# Designing a minibinder for a Streptomyces carbonic anhydrase

How does a small protein grip a surface that is both greasy and charged? This site on a Streptomyces carbonic anhydrase mixes leucines, which favor nonpolar cover, with arginines and an aspartate, which favor polar partners. It also offers a strand whose backbone can form hydrogen bonds.

Every structure and binding outcome here is computed, and none is measured.

Target sequence: MERAESPLRQLIDRARVYPALAAAHKVALDDLVAGPMPGAMVISCSDARVVPAFVMAGCPGDLFELRTYGGRVPPYQAGATTGEARTIEYAVNELKVSDIIVYGHSHCEAVVPVHDRRTTEVTDASDATTATGELTAAGHWHVLRQLDALGGYPCVVPLLAAGSLRLHAWFHEMETGTTLAHRPRANAFLPL

Starting binder, 63 residues: MEKVIFVVPPEDFSRVIDDLKRYSPDSISQLRAWADGDDYVIRYPKNDAVLRIIEKYGLEILN

Predicted complex (target, then binder):
């Protein structure tokens, strides 16, 4: 009954047992209520296949996350407040994170929509290799664009100048589970 | 418009920023900076002032 009837039922069942699981994994719930101060923020796509906390966090409170369609960072606009911009400003001004990671991923629909992928139809192995390389490059460029937009925030620039905040572009390869980091000197995404 | 991308060691970063603010104040809002290991990588509008600062500190240009 349960598995076949509703995706929501599965979520309800999991939520009901979480207090016992938290206790079993020694999650200090009282410490969470006190308001943890994560040192890092991750900005990533809402894609269900990529969960930054599973990749890099040990427990609740370790990471402050912003998840949006495509992991997009809106360009700063004075006098225009978005939920994304306010979330970024909170991480910088209130939590005082020392690092912000823009975490892209392969096969992102916001970068290469499904209908555009049809126009890259391939007929042999050489064509398939070329199409894959172009999709990966588009994903890398997309992450770097978001990182650039982040660097334009007024709350960010002074901290970059003081050396108390660092910005990173990371990329998740779904095929391998590997995380790459952009190395500006190499102009490439390389293993951590 | 045209941008220069260059590497700044952590020991020079504060001074390079101060010089950019002093000699290129109109472009400082377009400054972008990223981490590369312990170093900083700066992208900045290309002008005579930033080029003189790059030369002053012997900084590596990436582009």
């Amino acid at each position: 009954m349960e598995r076949a009837e509703s995706p929501l039922r599965q979520l309800i069942d999991r939520a009901r047992v979480y207090p016992a699981l938290a206790a079993a994994h020694k999650v200090a719930l009282d410490d969470l209520v006190a308001g943890p101060m994560p040192g890092a923020m991750v900005i990533s796509c809402s894609d269900a296949r990529v969960v930054p906390a599973f990749v890099m966090a040990g427990c609740p409170g370790d990471l402050f996350e912003l998840r949006t369609y495509g992991g997009r960072v809106p360009p700063y606009q004075a006098g225009a407040t978005t939920g994304e911009a306010r979330t970024i400003e909170y991480a910088v001004n209130e939590l005082k994170v020392s690092d912000i990671i823009v975490y892209g991923h392969s096969h992102c629909e916001a970068v290469v929509p499904v209908h555009d992928r049809r126009t890259t139809e391939v007929t042999d192995a050489s064509d398939a290799t070329t199409a894959t390389g172009e999709l990966t490059a588009a994903g890398h460029w997309h992450v770097l664009r978001q990182l650039d937009a982040l660097g334009g925030y007024p709350c960010v620039v002074p901290l970059l100048a003081a050396g108390s905040l660092r910005l990173h572009a990371w990329f998740h390869e779904m095929e391998t589970g590997t995380t790459l980091a952009h190395r500006p000197r190499a102009n490439a995404f390389l293993p951590l | 418009m045209e941008k220069v991308i260059f590497v700044v060691p952590p020991e020079d970063f504060s001074r390079v920023i101060d010089d950019l603010k002093r000699y290129s104040p109109d472009s400082i809002s377009q400054l972008r900076a990223w981490a590369d290991g312990d170093d900083y990588v700066i992208r900045y509008p290309k002008n005579d002032a930033v080029l003189r600062i790059i030369e002053k500190y012997g900084l590596e240009i990436l582009n």

Each candidate makes one substitution in the incumbent, the best design so far.

## V7Q

After V7Q, does predicted binding go down?

Prediction: Yes, it goes down. Val7, on the binder's first strand, rests against the target's Arg185, whereas the glutamine candidate has no reliable placement. Arginine's stem is hydrocarbon, which may explain why valine suits it.

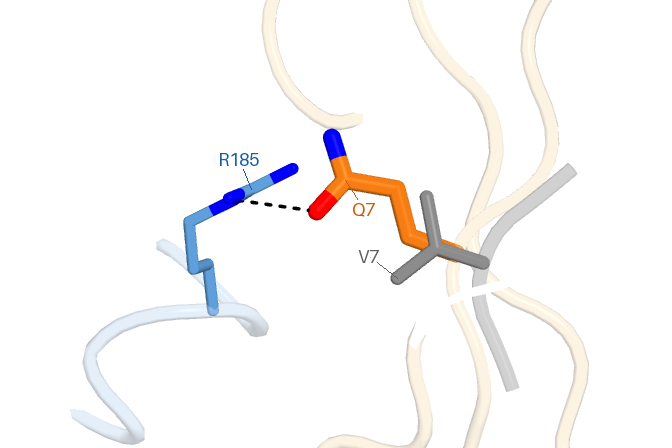
V7Q beside the target's Arg185, with the old side chain gray, the new one orange and target residues blue. Each close-up shows one of several predicted models, with close polar atoms joined by dashes; only those that persist from model to model count as bonds in the text.

## D38H

If the binder carried D38H, would its modelled binding get stronger?

Prediction: No, it would weaken. The binder's loop residue Asp38 only grazes the target's Arg166, and histidine leaves the binding arrangement uncertain. Losing a negative charge near arginine may be the cost.

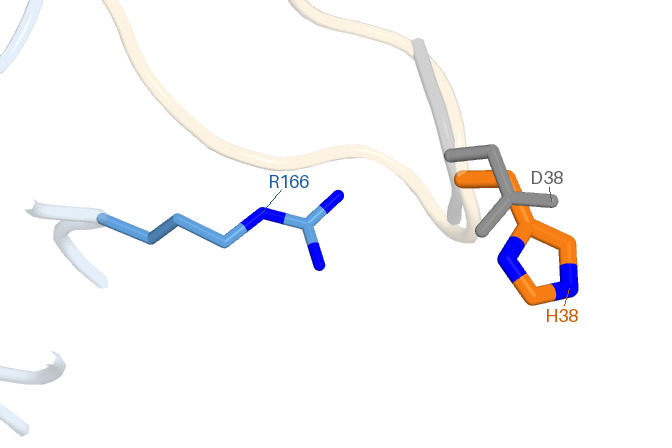
D38H near the target's Arg166.

## Y40Q

Is Y40Q expected to be a poorer binder than the incumbent?

Prediction: No, it is a far better binder, and becomes the incumbent. On the binder's third strand, Tyr40 brushes the target's Gly163, while Gln40 brushes Leu165 and Arg166. Such faint contacts do not explain the gain, though removing a bulky ring may let the neighboring strand settle against the target.

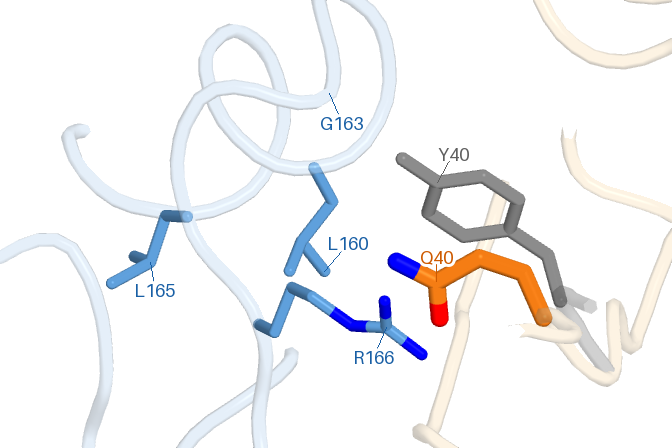
Y40Q with the target's Leu160, Gly163, Leu165 and Arg166.

## A35Y

Assuming A35Y were built, would it beat the incumbent in predicted binding?

Prediction: Probably not; it would fall far short. Ala35, on the binder's second strand, forms a backbone-to-backbone hydrogen bond with the target's Leu167 and lies against His168. Tyrosine touches Arg166 and His168 but loses that bond, suggesting that its bulk pries the strands apart. A contact gained between binder Leu31 and target Leu160 does not compensate.

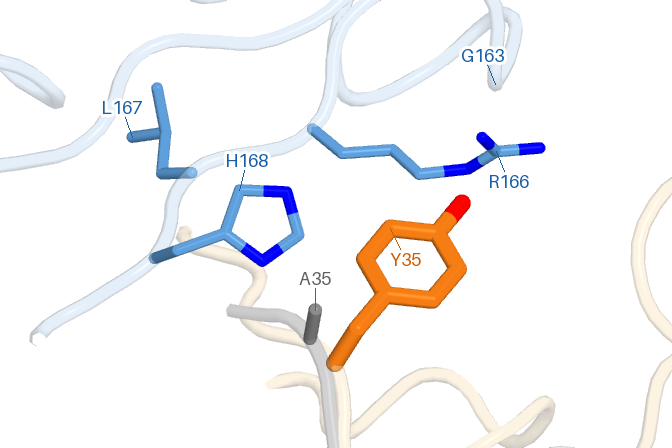
A35Y with the target's Gly163, Arg166, Leu167 and His168.

## D36F

Does D36F lower predicted binding?

Prediction: Yes, it drops sharply. On the binder's second strand, both side chains lie against the target's Arg183, Pro184 and Arg185. Only aspartate makes a salt bridge with Arg183 and a hydrogen bond to the Arg185 backbone. Those links seem to outweigh the packing gained elsewhere by the binder's Glu60 and Leu62.

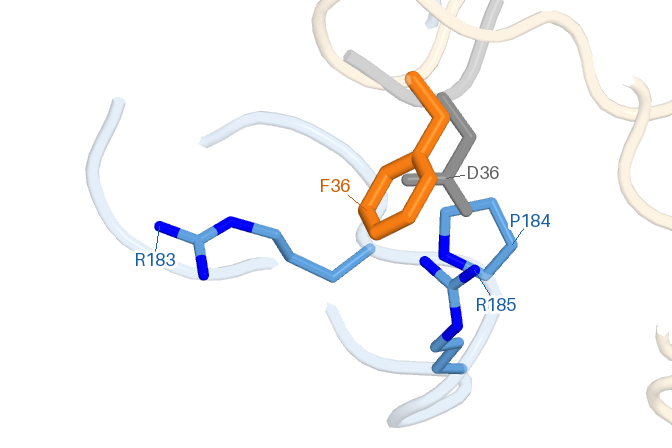
D36F with the target's Arg183, Pro184 and Arg185.

## R32K

With R32K, would modelled binding get stronger?

Prediction: No, it would stay about the same, so arginine remains. Arg32, on the binder's second strand, touches the target's Gly151 and hydrogen-bonds to its backbone. Lysine keeps the touch but turns to Asp148, making a salt bridge and a hydrogen bond to its backbone, while binder Leu62 gains contact with target Pro184. Either long, positive side chain apparently serves.

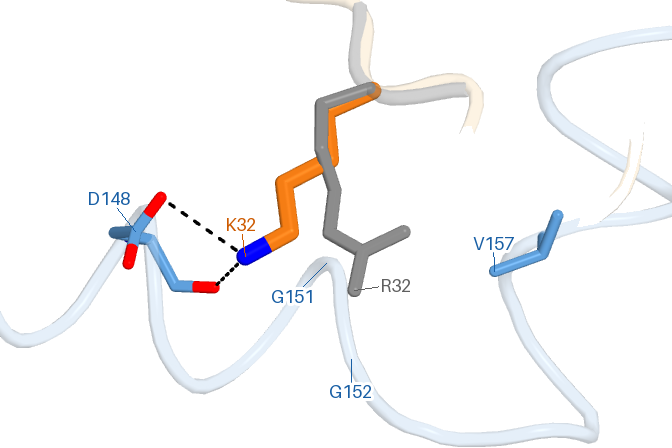
R32K with the target's Asp148, Gly151, Gly152 and Val157.

## W34F

Does W34F make a poorer predicted binder than the incumbent?

Prediction: No, it makes a better one, and is carried forward. Trp34, on the binder's second strand, leans on the target's Leu147; phenylalanine reaches both Leu147 and Leu167. The smaller, wholly nonpolar ring probably fits these leucines more snugly.

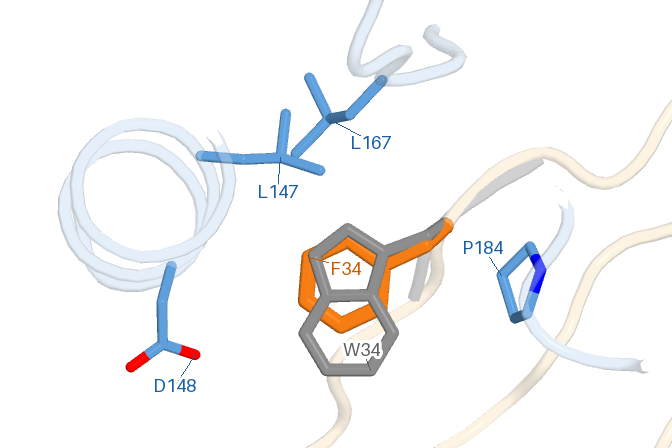
W34F with the target's Leu147, Asp148, Leu167 and Pro184.

## I5T

If I5T were built, would it be expected to outbind the incumbent?

Prediction: Probably not; they would be even. Neither side chain at this position on the binder's first strand keeps a steady contact with the target. Isoleucine stays.

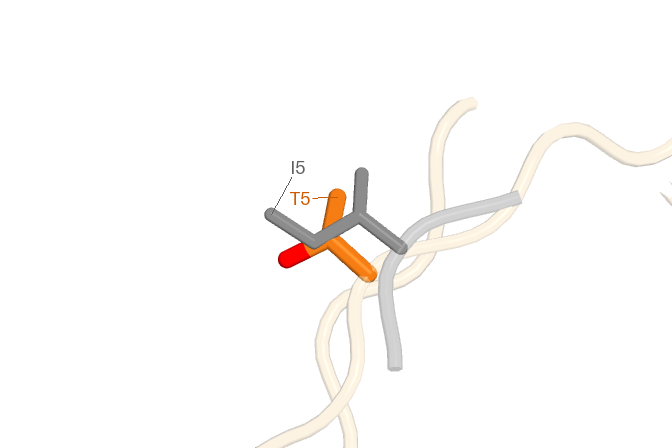
I5T, with no target residue close enough to draw.

## L31P

After L31P, does predicted binding fall?

Prediction: Yes, it falls steeply. The binder's loop residue Leu31 lightly touches the target's Val157, Leu160 and Ala161, and the proline candidate cannot be placed with confidence. Proline restricts the backbone and lacks an amide hydrogen, so it may distort the entry to the second strand.

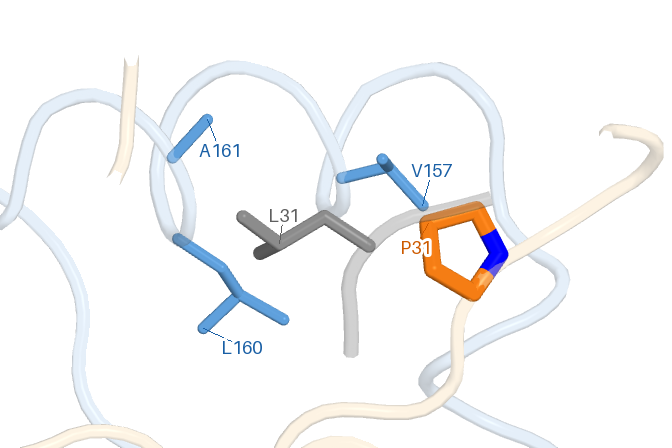
L31P with the target's Val157, Leu160 and Ala161.

## F13Q

Would F13Q strengthen modelled binding?

Prediction: No, it would weaken it greatly. Phe13, on the binder's first helix, covers the target's Gly163, whereas glutamine merely skims Arg166. Glycine leaves its backbone accessible to a flat ring, and a flexible amide is probably a poor replacement.

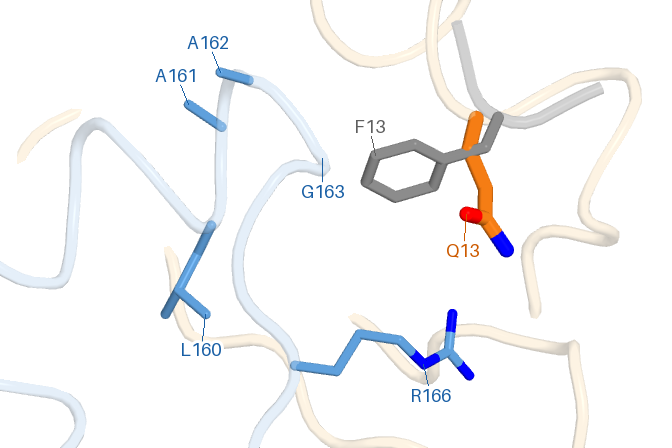
F13Q with the target's Leu160, Ala161, Ala162, Gly163 and Arg166.

## P9D

Is P9D a poorer predicted binder than the incumbent?

Prediction: No, it is an equivalent one, and proline stays. Neither residue in this binder loop engages the target consistently, so the added charge seems to have no partner across the interface.

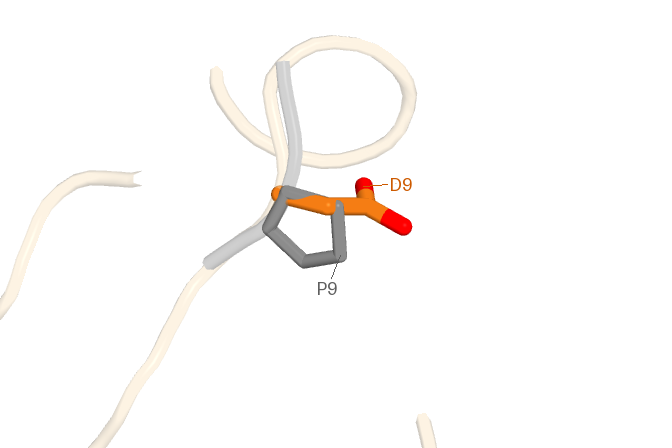
P9D, with no target residue near enough to show.

## P25G

Assuming P25G were built, would it beat the incumbent in predicted binding?

Prediction: Most likely, yes, and it becomes the incumbent. Position 25, in the binder's second helix, has no steady target contact before or after, so contacts cannot explain the gain. Glycine might let the binder's backbone relax.

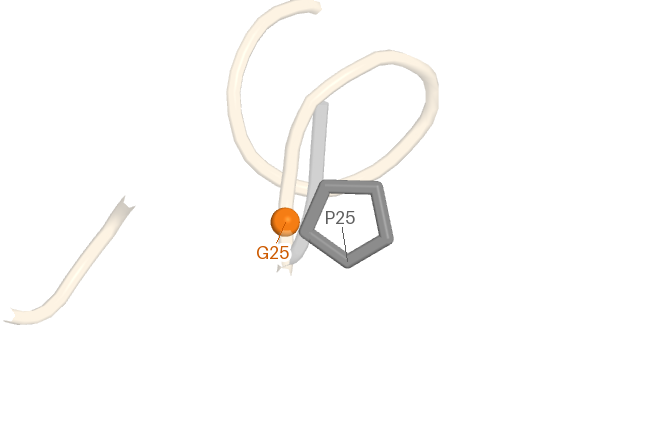
P25G, with no target residue within drawing range.

## Q40N

Does predicted binding go down after Q40N?

Prediction: No, it stays level, and glutamine is retained. The binder's Gln40 grazes the target's Leu165 and Arg166, while the shorter asparagine hydrogen-bonds to Arg166. Since that bond brings no clear benefit, being smaller or more polar than tyrosine may be what matters here.

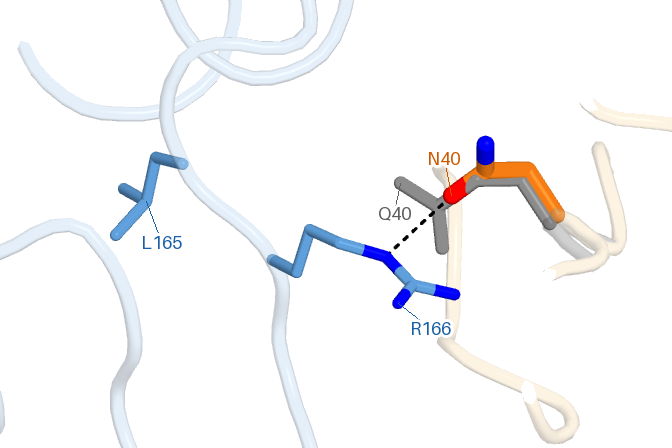
Q40N with the target's Leu165 and Arg166.

## I5T

If the present incumbent carried I5T, would modelled binding get stronger?

Prediction: No, it would again stay about the same. With glycine now at binder position 25, position 5 still has no lasting target contact, and isoleucine remains.

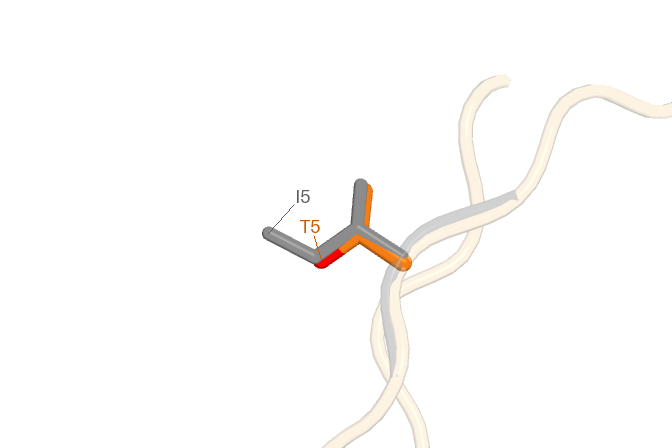
I5T, with no target residue close enough to appear.

## L62F

Is L62F expected to bind more poorly than the incumbent?

Prediction: Yes, it is a poorer binder. Leu62, in the binder's terminal loop, sits against the target's Arg185, and phenylalanine touches Pro184 as well. The extra contact does not explain the loss; perhaps the rigid ring fits awkwardly.

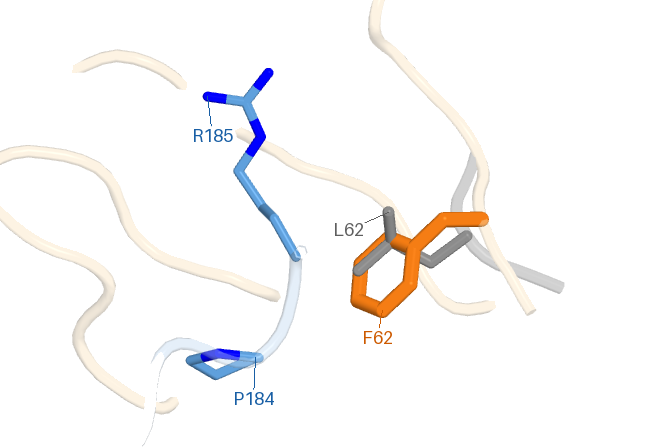
L62F with the target's Pro184 and Arg185.

## V7E

If V7E were built, would it be expected to outbind the incumbent?

Prediction: Probably not; it would fall far short. The binder's Val7 packs against the target's Arg185, but glutamate yields no dependable arrangement despite its complementary charge. As with glutamine, a longer polar side chain seems unable to replace valine's packing. The binder's Asp39 and Glu60 also already pair with this arginine.

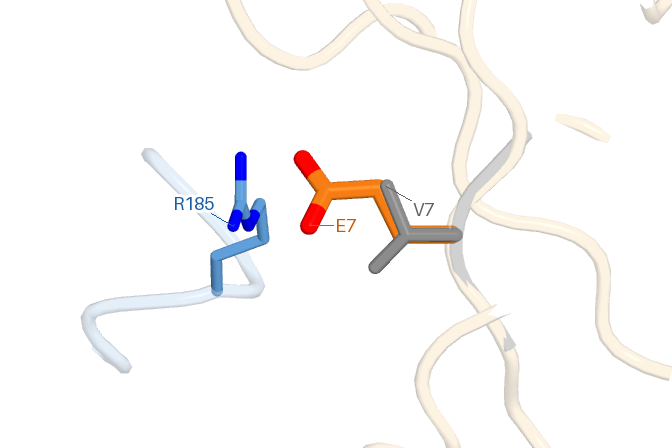
V7E, laid onto the incumbent's pose, beside the target's Arg185.

## D38Q

After D38Q, does predicted binding decline?

Prediction: Yes, it declines. The binder's Asp38 has only a glancing contact with the target's Arg166, while Gln38 hydrogen-bonds to that residue through its own backbone. Glutamine and histidine both remove the negative charge, suggesting that the charge, or aspartate's fit in a tight turn, matters more than this bond.

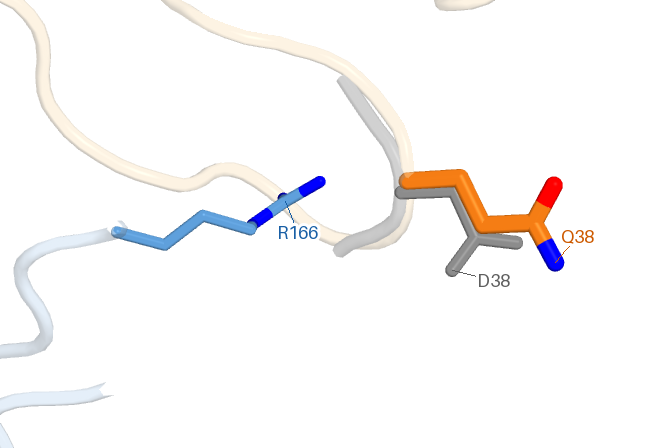
D38Q near the target's Arg166.

## What the target wants

The best design carries P25G/W34F/Y40Q. It is predicted to bind far better than the start, with a confidently modelled interface.

Final sequence: MEKVIFVVPPEDFSRVIDDLKRYSGDSISQLRAFADGDDQVIRYPKNDAVLRIIEKYGLEILN

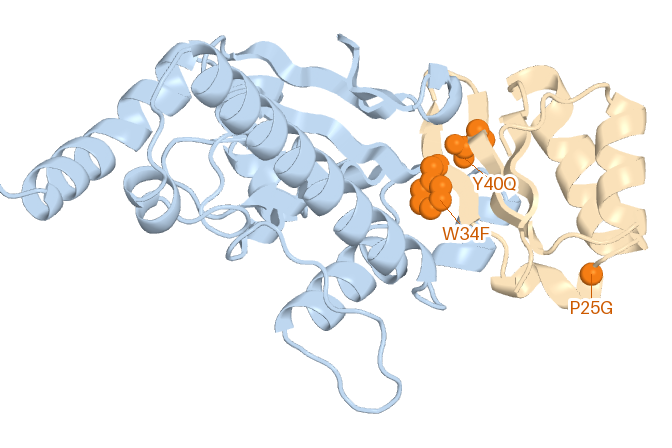
The final complex, with the target pale blue, the binder pale orange and side chains that differ from the start as orange spheres.

The predictions favor a binder strand laid close against the target's strand. Small Ala35 pairs with target Leu167, while the backbones of binder Gly37 and Asp39 bond to target Arg166. Beside it, Phe34 covers the target's Leu147 and Leu167, and binder position 40 prefers an amide to tyrosine.

Around the target's arginines, the models favor the binder's acids: Asp36 pairs with Arg183, Asp39 and Glu60 pair with Arg185, and Asp38 sits near Arg166. The binder's Arg43 meets the target's Asp148, and its position 32 accepts arginine or lysine.

Nonpolar binder residues complete the modelled interface. Val7 and Leu62 rest on target Arg185, Val41 on Pro184, Phe13 on Gly163, Ile17 on Ala161 and Leu31 on Leu160. Away from the contacts, binder position 25 favors glycine over proline, while positions 5 and 9 tolerate the substitutions tried.

The predictions argue against aromatic rings at binder positions 35, 36 and 62, polar replacements at 7 and 13, proline at 31, and giving up the aspartate at 38.